# Redesigning an antibody Fv against a phosphoribosyltransferase domain protein

The target, a phosphoribosyltransferase domain-containing protein from the TACK group: MVVDLEFISPSWDEIFDMCLEGANKIQGLGINFDMMIALSRGGLVPGRIISDLLEISDIIILNVKYYLGIGKRADKPRITEFVRTSISSKNVLVVDDVVDSGESIKATIEYLRSFNPRTLKVFTLHVKPHRIFNPDIYIKETGAWIIYPWELLECFKELEYRGFNVDQIAEQTGLKKEVLHKVKRLYEGRREKEQV

The starting antibody Fv: VH: QVQLVQSGGGLVQPGGSLRVSCAASGFTLSKARMDWVRQAPGKGFEWVGRSRRESAGFTTEYAASVRGRFTISRHTSEDLLYLELNTVKTEDTAVYFCAREVVLENPNGGFTNQIAIWGQGTMVTVSS VL: DIQMTQSPSSVSASVGDRVIITCRASQGIDDNLAWYQQKPGRAPRLLIYDAEYLLSGVPSRFSGRGSGTEFTLTINSLQPEDFATYYCQQSDSSLYTFGGGTKVEIK

A model of the two together, with the target as the first chain:
Amino acid sequence: MVVDLEFISPSWDEIFDMCLEGANKIQGLGINFDMMIALSRGGLVPGRIISDLLEISDIIILNVKYYLGIGKRADKPRITEFVRTSISSKNVLVVDDVVDSGESIKATIEYLRSFNPRTLKVFTLHVKPHRIFNPDIYIKETGAWIIYPWELLECFKELEYRGFNVDQIAEQTGLKKEVLHKVKRLYEGRREKEQV
Amino acid sequence: QVQLVQSGGGLVQPGGSLRVSCAASGFTLSKARMDWVRQAPGKGFEWVGRSRRESAGFTTEYAASVRGRFTISRHTSEDLLYLELNTVKTEDTAVYFCAREVVLENPNGGFTNQIAIWGQGTMVTVSS
Amino acid sequence: DIQMTQSPSSVSASVGDRVIITCRASQGIDDNLAWYQQKPGRAPRLLIYDAEYLLSGVPSRFSGRGSGTEFTLTINSLQPEDFATYYCQQSDSSLYTFGGGTKVEIK
Repeated sequence: MVVDLEFISPSWDEIFDMCLEGANKIQGLGINFDMMIALSRGGLVPGRIISDLLEISDIIILNVKYYLGIGKRADKPRITEFVRTSISSKNVLVVDDVVDSGESIKATIEYLRSFNPRTLKVFTLHVKPHRIFNPDIYIKETGAWIIYPWELLECFKELEYRGFNVDQIAEQTGLKKEVLHKVKRLYEGRREKEQV
Repeated sequence: QVQLVQSGGGLVQPGGSLRVSCAASGFTLSKARMDWVRQAPGKGFEWVGRSRRESAGFTTEYAASVRGRFTISRHTSEDLLYLELNTVKTEDTAVYFCAREVVLENPNGGFTNQIAIWGQGTMVTVSS
Repeated sequence: DIQMTQSPSSVSASVGDRVIITCRASQGIDDNLAWYQQKPGRAPRLLIYDAEYLLSGVPSRFSGRGSGTEFTLTINSLQPEDFATYYCQQSDSSLYTFGGGTKVEIK
């Protein structure tokens, strides 16, 4: 059996439509959310859209790498205390872009639950089929490699590292070659400057 | 359950024309990079040409031996791929295979395109 | 165009034998080489991609190695279903080319 890698590249309009569908489903839960946690970085854009649609103005941006990583930070105890006092006994909505394996988000949710929010619900745009964590609401399940419109440079660099050139990236992803060239010129300009 | 089923072919005189068809099921044809490859009786394979995905405008590329004489086209709403053979020569006598390329990931994380899914082949005989 | 030359053109072998097939490229193609198996009257089957990696479902008695211009396909302990013609194919250029084939026949 041959497994073909698939790539999808949701447009900005498709992202908004997914967020609108998500907002309707979240509203259907019947919970008055006090605040939102957007998981950095993937949750920043869907989180901002959902915050508008649901009129949730109190937002905390949580950097999963910092709170769950091995790195040392002198201010970690104060940040932990801030998160705890901000969400304890609150109705909290957590937003991310995708659940891939689910290990990171599972650990994050366990961390947040330890601060005793009244309710904690999780929304993502996408989930992968072999995930170990299920968000409370998601819009689409896909096995495809997802290229979100807010991360084109990062995805372009990864695909180049994997061996694709601009023409192959455009063909595989459906992204406009003109846009990819503009992104490439921006990146190469910085690399040339650093080498001087 | 990905399948390519071919039809058409047969006998054609030198200088004539015919069309070979390839039907796709189990996948979206417009999202697939497709190739035609031929095998002369008792011989090896010769790559004939390619039709790229819809995202690349269905652009085509041809081997020098058939460029200007053969045309690859699609009917995406019916999941069909065509090869039109024009101004045919006796050396065009072959079994013609349609094939789908897939993107494979190797253990080092590299990506590559490979012809992996083949139709059953259609015989085209060019004879007076 | 990149020319692919296979050797031998045929080999007679018995079940259980080790068979080695060689493919030579006219210029460097890195590891951009695939191996196909074809039985009479049938479409080819992809066995190996990127010179050495087996496709899912291909028996482990098949192995590939090589890079640059020289490549080999090895069948360890030949089985009755392995009597077929084997082809290499380069994808270093978008203009794909195939080797002439190696027919593996029962002795």

The site combined the target's N-terminal residues, Val2 to Phe7, with Trp145 and a helix-and-loop stretch from Leu159 to Gly174. Heavy-chain CDR-H3 lay against the N-terminus and the region around target Arg162, while CDR-H1 and CDR-H2 gathered at target Glu171. Numbering is sequential along each chain.

All structures and binding outcomes here were computed, not measured. Each round was compared with the baseline, the best design up to that point.

## Round 1: Heavy-chain Phe111→Leu

Heavy-chain Phe111→Leu left predicted binding essentially unchanged. In CDR-H3, the phenylalanine had nestled among target Leu5, Phe7, Trp145, Leu159, Arg162 and Phe164. Leucine no longer reached Phe7, Trp145 or Leu159, but it kept the remaining packing and the backbone hydrogen bond to Arg162, which apparently sufficed. The baseline retained phenylalanine.

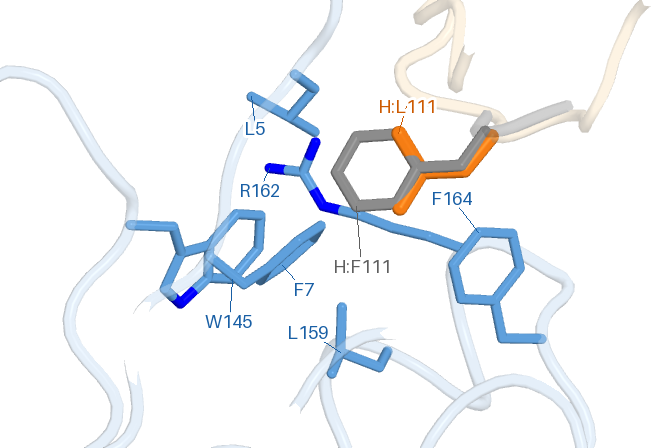
Heavy-chain Phe111→Leu among target Leu5, Phe7, Trp145, Leu159, Arg162 and Phe164, with the old side chain gray, the new one orange and target residues blue. Only one of the repeated predictions is pictured each time, with dashes for its possible hydrogen bonds; the text goes by what most predictions agree on, which may be fewer bonds.

## Round 2: Heavy-chain Phe111→Tyr and light-chain Ser56→Met

Heavy-chain Phe111→Tyr with light-chain Ser56→Met was predicted to weaken binding severely, and the pair was dropped. No reliable complex emerged. Tyrosine may have pushed a hydroxyl into the largely hydrophobic pocket, whereas the CDR-L2 serine had only grazed target Met1, but neither change was tested alone.

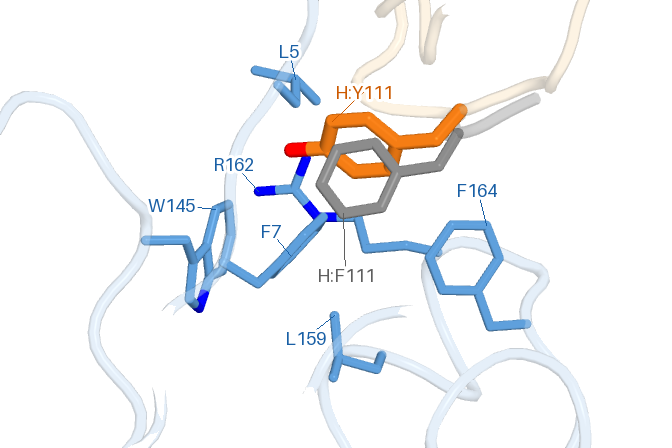
Heavy-chain Phe111→Tyr overlaid on the baseline pose, with target Leu5, Phe7, Trp145, Leu159, Arg162 and Phe164.

## Round 3: Heavy-chain Ser55→Asp

Heavy-chain Ser55→Asp was computed to be highly unfavorable and was discarded. This CDR-H2 serine had hydrogen-bonded to the backbone of target Glu171. The variant could not be placed with confidence, but a plausible explanation is that aspartate cannot donate that bond and brings negative charge close to a glutamate.

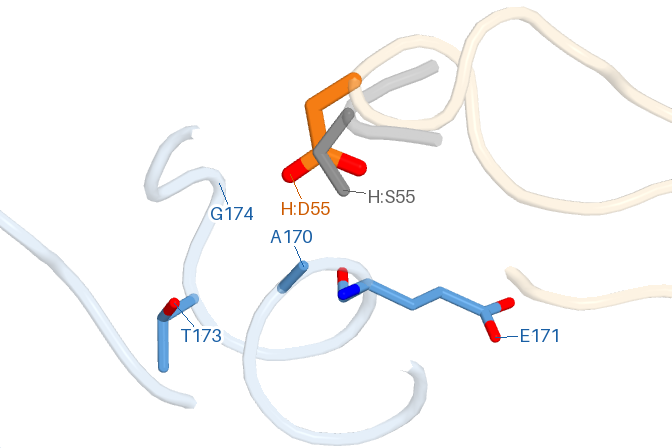
Heavy-chain Ser55→Asp overlaid on the baseline pose, near target Ala170, Glu171, Thr173 and Gly174.

## Round 4: Heavy-chain Gly109→Ala and Phe111→Ala

With heavy-chain Gly109→Ala and Phe111→Ala, predicted binding was greatly reduced, so the baseline stood. Both original residues had made backbone hydrogen bonds to target Arg162, and the variant had no convincing binding mode. Alanine would leave the pocket mostly empty, and replacing glycine could also have strained the loop.

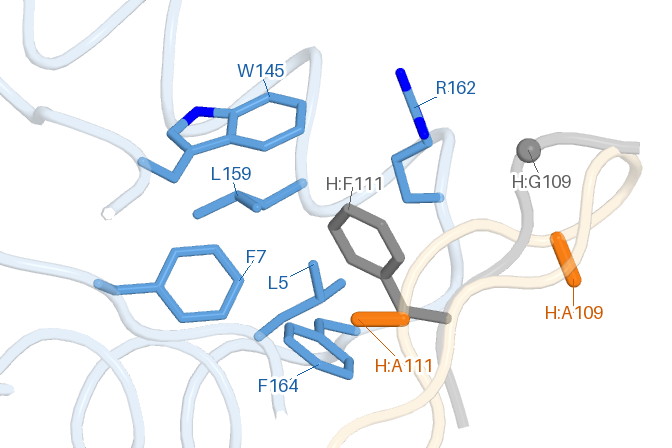
Heavy-chain Gly109→Ala and Phe111→Ala overlaid on the baseline pose, with target Leu5, Phe7, Trp145, Leu159, Arg162 and Phe164.

## Round 5: Heavy-chain Arg52→Asp and Phe111→Ile

Heavy-chain Arg52→Asp plus Phe111→Ile was expected to reduce affinity sharply and was set aside. The complex became uncertain. Arg52, in CDR-H2, had rested against target Glu171, which would probably repel aspartate. Isoleucine branches closer to the backbone than leucine and may also have fitted the pocket poorly.

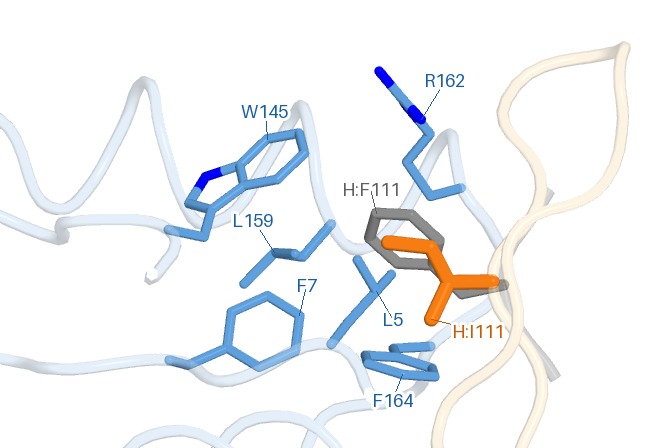
Heavy-chain Phe111→Ile overlaid on the baseline pose, among target Leu5, Phe7, Trp145, Leu159, Arg162 and Phe164.

## Round 6: Heavy-chain Arg53→Lys and Ser55→Thr

Heavy-chain Arg53→Lys with Ser55→Thr improved predicted binding, and this became the baseline. Lysine kept a hydrogen bond to target Gln172 but lost arginine's packing on Glu171 and Gln172 and its backbone hydrogen bond to Glu171. Threonine preserved serine's bond to the Glu171 backbone and added packing on target Gly174. Its extra methyl group may have helped, although the credit belongs to the pair.

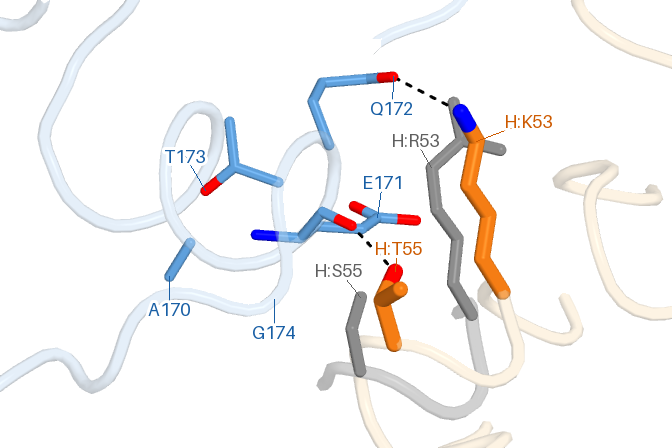
Heavy-chain Arg53→Lys and Ser55→Thr beside target Ala170, Glu171, Gln172, Thr173 and Gly174.

## Round 7: Heavy-chain Arg100→Gln and Val102→Lys

Heavy-chain Arg100→Gln and Val102→Lys together were predicted to weaken binding and were not kept. In CDR-H3, glutamine offered nothing in place of arginine's salt bridge to target Asp4. Valine had packed against target Val2 and Asp4, while lysine merely brushed Asp4. Heavy-chain Val103 also lost its backbone hydrogen bond to Asp4. New contacts, including one from light-chain Tyr49 to the target Met1 backbone, apparently did not compensate.

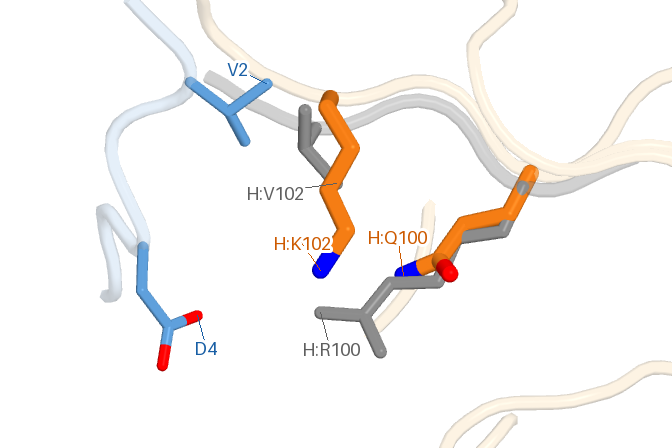
Heavy-chain Arg100→Gln and Val102→Lys with target Val2 and Asp4.

## Round 8: Heavy-chain Lys31→Ala and Thr55→Tyr

Predicted binding was reduced by heavy-chain Lys31→Ala with Thr55→Tyr, and the baseline held. Neither residue at CDR-H1 position 31 made a stable contact in this comparison. Tyrosine spread across target Glu171 to Gly174 but gave up the hydrogen bond to the Glu171 backbone, suggesting that the bond mattered more than broader packing.

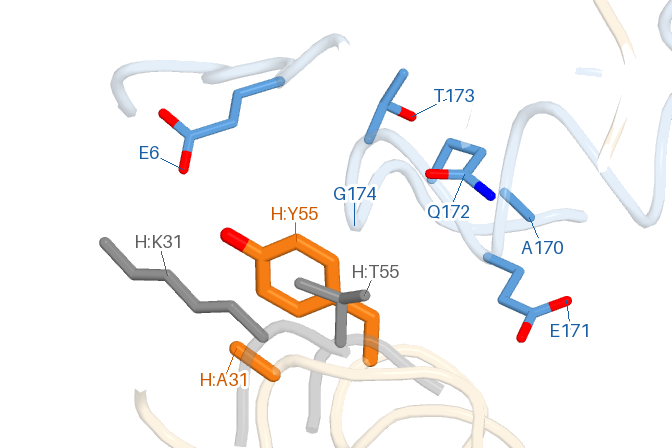
Heavy-chain Lys31→Ala and Thr55→Tyr with target Glu6 and Ala170 through Gly174.

## Round 9: Heavy-chain Phe111→Pro

Heavy-chain Phe111→Pro was computed to be strongly unfavorable and was rejected. No trustworthy complex was obtained. Proline lacks an amide hydrogen and constrains the backbone, so it may have disrupted the pairing with target Arg162 while also underfilling the pocket.

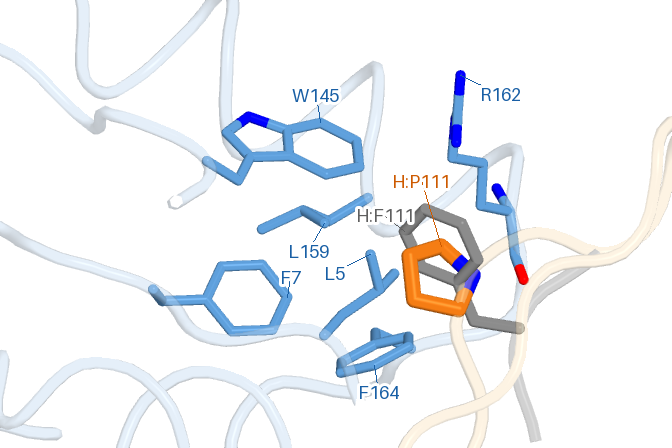
Heavy-chain Phe111→Pro overlaid on the baseline pose, with target Leu5, Phe7, Trp145, Leu159, Arg162 and Phe164.

## Round 10: Light-chain Leu55→Pro

After light-chain Leu55→Pro, predicted binding was about the same, and leucine stayed. This CDR-L2 residue had packed on target Val2, which proline hardly reached. Heavy-chain Leu104 gained contact with Val2 and heavy-chain Arg52 formed a salt bridge with target Glu171, perhaps offsetting the loss.

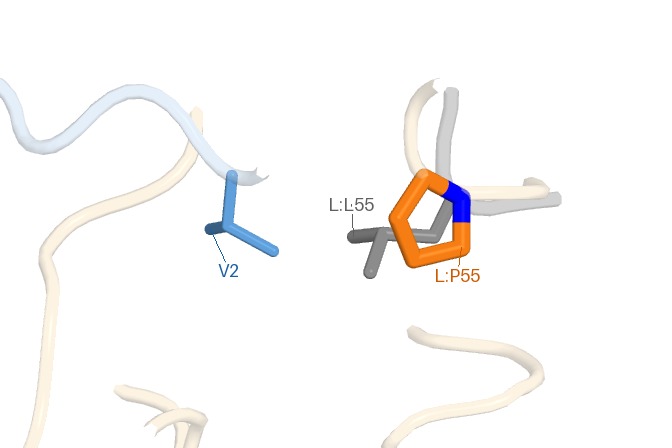
Light-chain Leu55→Pro next to target Val2.

## Round 11: Heavy-chain Gly110→Ala

Heavy-chain Gly110→Ala made no appreciable difference to predicted binding and was not adopted. Both residues only skimmed target Arg162. This CDR-H3 position evidently had room for a methyl group, which was too short to add real packing.

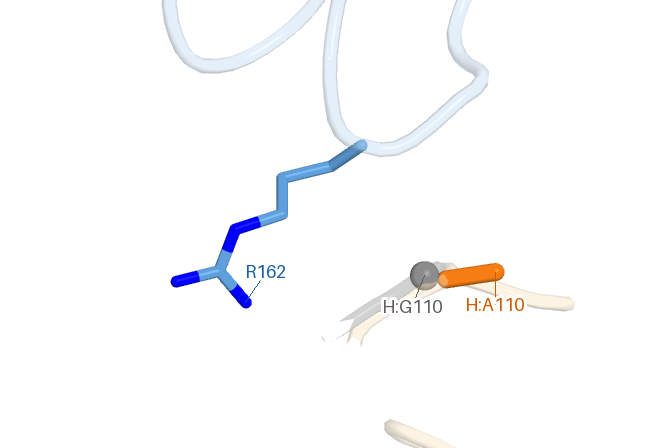
Heavy-chain Gly110→Ala beside target Arg162.

## Round 12: Heavy-chain Val102→Asp and Gly110→Pro

Heavy-chain Val102→Asp combined with Gly110→Pro was expected to reduce affinity drastically, leaving the baseline in place. The binding mode was unresolved. Aspartate would replace valine's packing on target Val2 and Asp4 with a charge that repels Asp4, and proline could distort the loop alongside target Arg162. Either might explain the result.

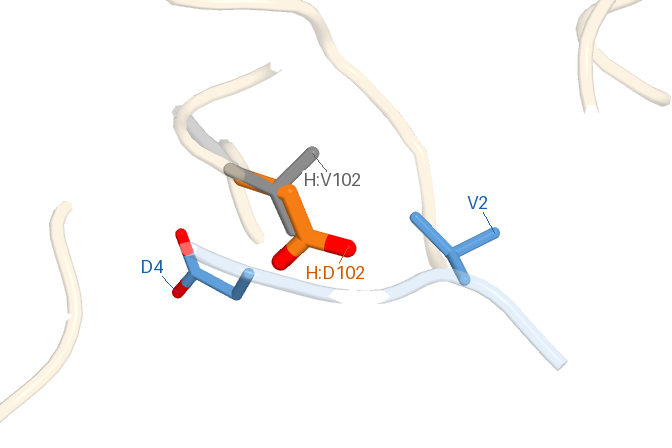
Heavy-chain Val102→Asp overlaid on the baseline pose, with target Val2 and Asp4.

## Round 13: Heavy-chain Arg33→Asp and Gly109→Gln

Heavy-chain Arg33→Asp with Gly109→Gln greatly reduced predicted binding and went no further. In the baseline, Arg33 of CDR-H1 formed a salt bridge with target Glu171, and the Gly109 backbone bonded to target Arg162. The variant gave no dependable structure. Charge reversal beside Glu171 is a likely cause, though position 109 may also lack room for a side chain.

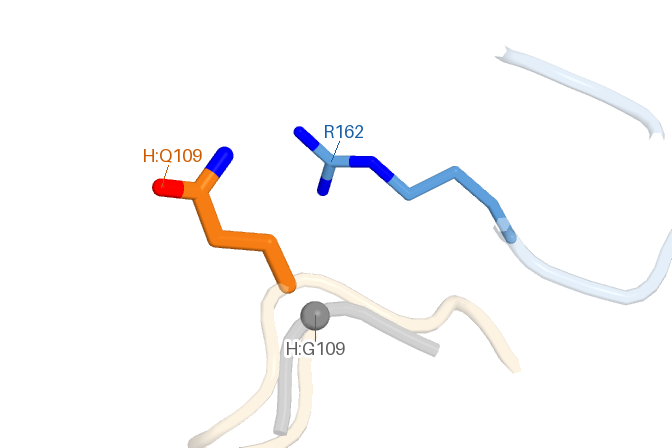
Heavy-chain Gly109→Gln overlaid on the baseline pose, near target Arg162.

## Round 14: Heavy-chain Arg100→Tyr and Gly110→Met

Heavy-chain Arg100→Tyr with Gly110→Met was predicted to strengthen binding, and both were carried forward. Tyrosine traded the salt bridge to target Asp4 for a hydrogen bond and packing, so it stayed engaged where glutamine had not. Methionine was long enough to lie against target Arg162, whose side chain has a substantial aliphatic stretch. Heavy-chain Ala116 lost contact with target Val2. Either substitution, or both, could have supplied the gain.

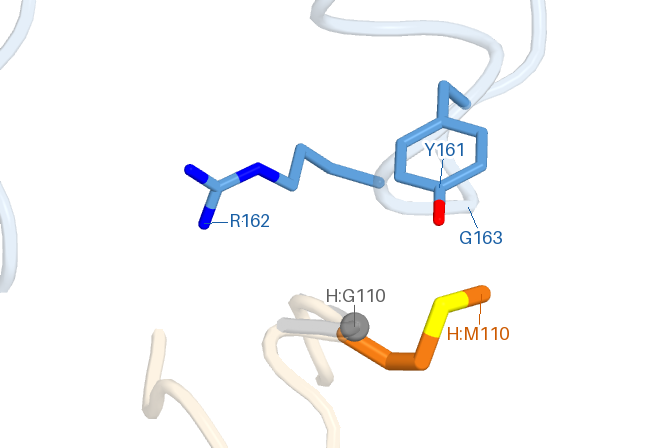
Heavy-chain Gly110→Met with target Tyr161, Arg162 and Gly163.

## Round 15: Heavy-chain Glu105→Leu

Heavy-chain Glu105→Leu was expected to enhance affinity and joined the baseline. The CDR-H3 glutamate had formed a salt bridge with target Arg162, whereas leucine only brushed Leu5 and Arg162. Elsewhere, heavy-chain Lys53 gained a backbone hydrogen bond to target Glu171 and heavy-chain Ala116 returned to target Val2, while heavy-chain Lys31 lost a salt bridge it had acquired with target Glu6. The local contacts do not explain the gain, though removing a charge may have lowered the cost of shedding water.

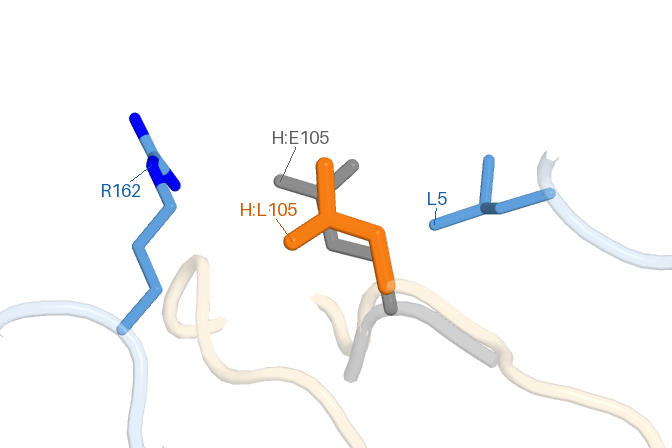
Heavy-chain Glu105→Leu with target Leu5 and Arg162.

## Round 16: Heavy-chain Arg33→His and Phe111→Val

Heavy-chain Arg33→His with Phe111→Val was computed to be very unfavorable, and neither was retained. The complex could not be modelled reliably. Histidine, shorter and mostly neutral, would be a poor substitute in the salt bridge to target Glu171, and valine would fill little of the pocket. Their effects could not be separated.

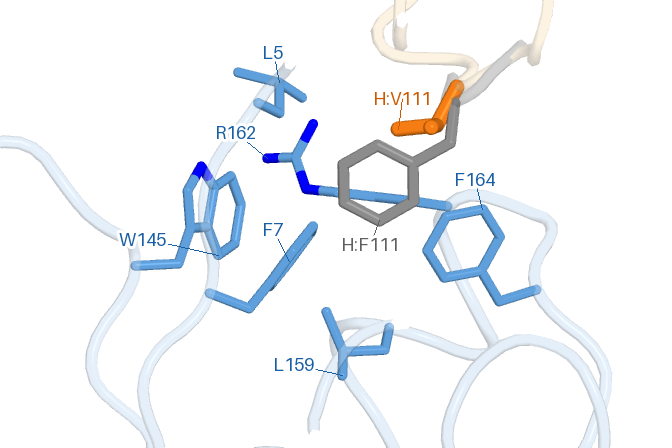
Heavy-chain Phe111→Val overlaid on the baseline pose, among target Leu5, Phe7, Trp145, Leu159, Arg162 and Phe164.

## The final design

The best design came from round 15: VH: QVQLVQSGGGLVQPGGSLRVSCAASGFTLSKARMDWVRQAPGKGFEWVGRSRKETAGFTTEYAASVRGRFTISRHTSEDLLYLELNTVKTEDTAVYFCAYEVVLLNPNGMFTNQIAIWGQGTMVTVSS VL: DIQMTQSPSSVSASVGDRVIITCRASQGIDDNLAWYQQKPGRAPRLLIYDAEYLLSGVPSRFSGRGSGTEFTLTINSLQPEDFATYYCQQSDSSLYTFGGGTKVEIK

It carried heavy-chain Arg53→Lys, Ser55→Thr, Arg100→Tyr, Glu105→Leu and Gly110→Met, with the light chain untouched. Its predicted binding was greatly improved over the start, and its interface was modelled with confidence.

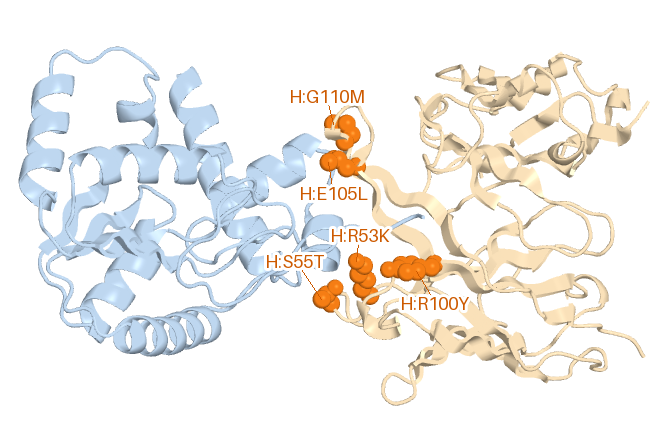
The final complex, with the target pale blue, the binder pale orange and the changed side chains as orange spheres.

## What this target wants

In the pocket around target Leu5, Arg162 and Phe164, the predictions favored phenylalanine at heavy-chain 111, with leucine tolerated. Proline was strongly disfavored, as were designs containing tyrosine, alanine, isoleucine or valine there, although those four came with other changes. Around target Arg162, they favored heavy-chain Gly109 for backbone bonding, Met110 for packing and Leu105 over a salt-bridging glutamate.

At the target's N-terminus, the favored design engaged Asp4 through heavy-chain Tyr100, packed Val102 against Val2 and Asp4, and bonded the Val103 backbone to Asp4 and Leu5. Both designs with a charge at heavy-chain 102 fared worse, while light-chain 55 accepted proline as well as leucine.

Around target Glu171 and Gln172, the predictions favored basic residues at heavy-chain 33, 52 and 53, and a small hydroxyl side chain such as threonine at 55. Aspartate is the residue to avoid near Glu171, most clearly at heavy-chain 55, where it was tested alone.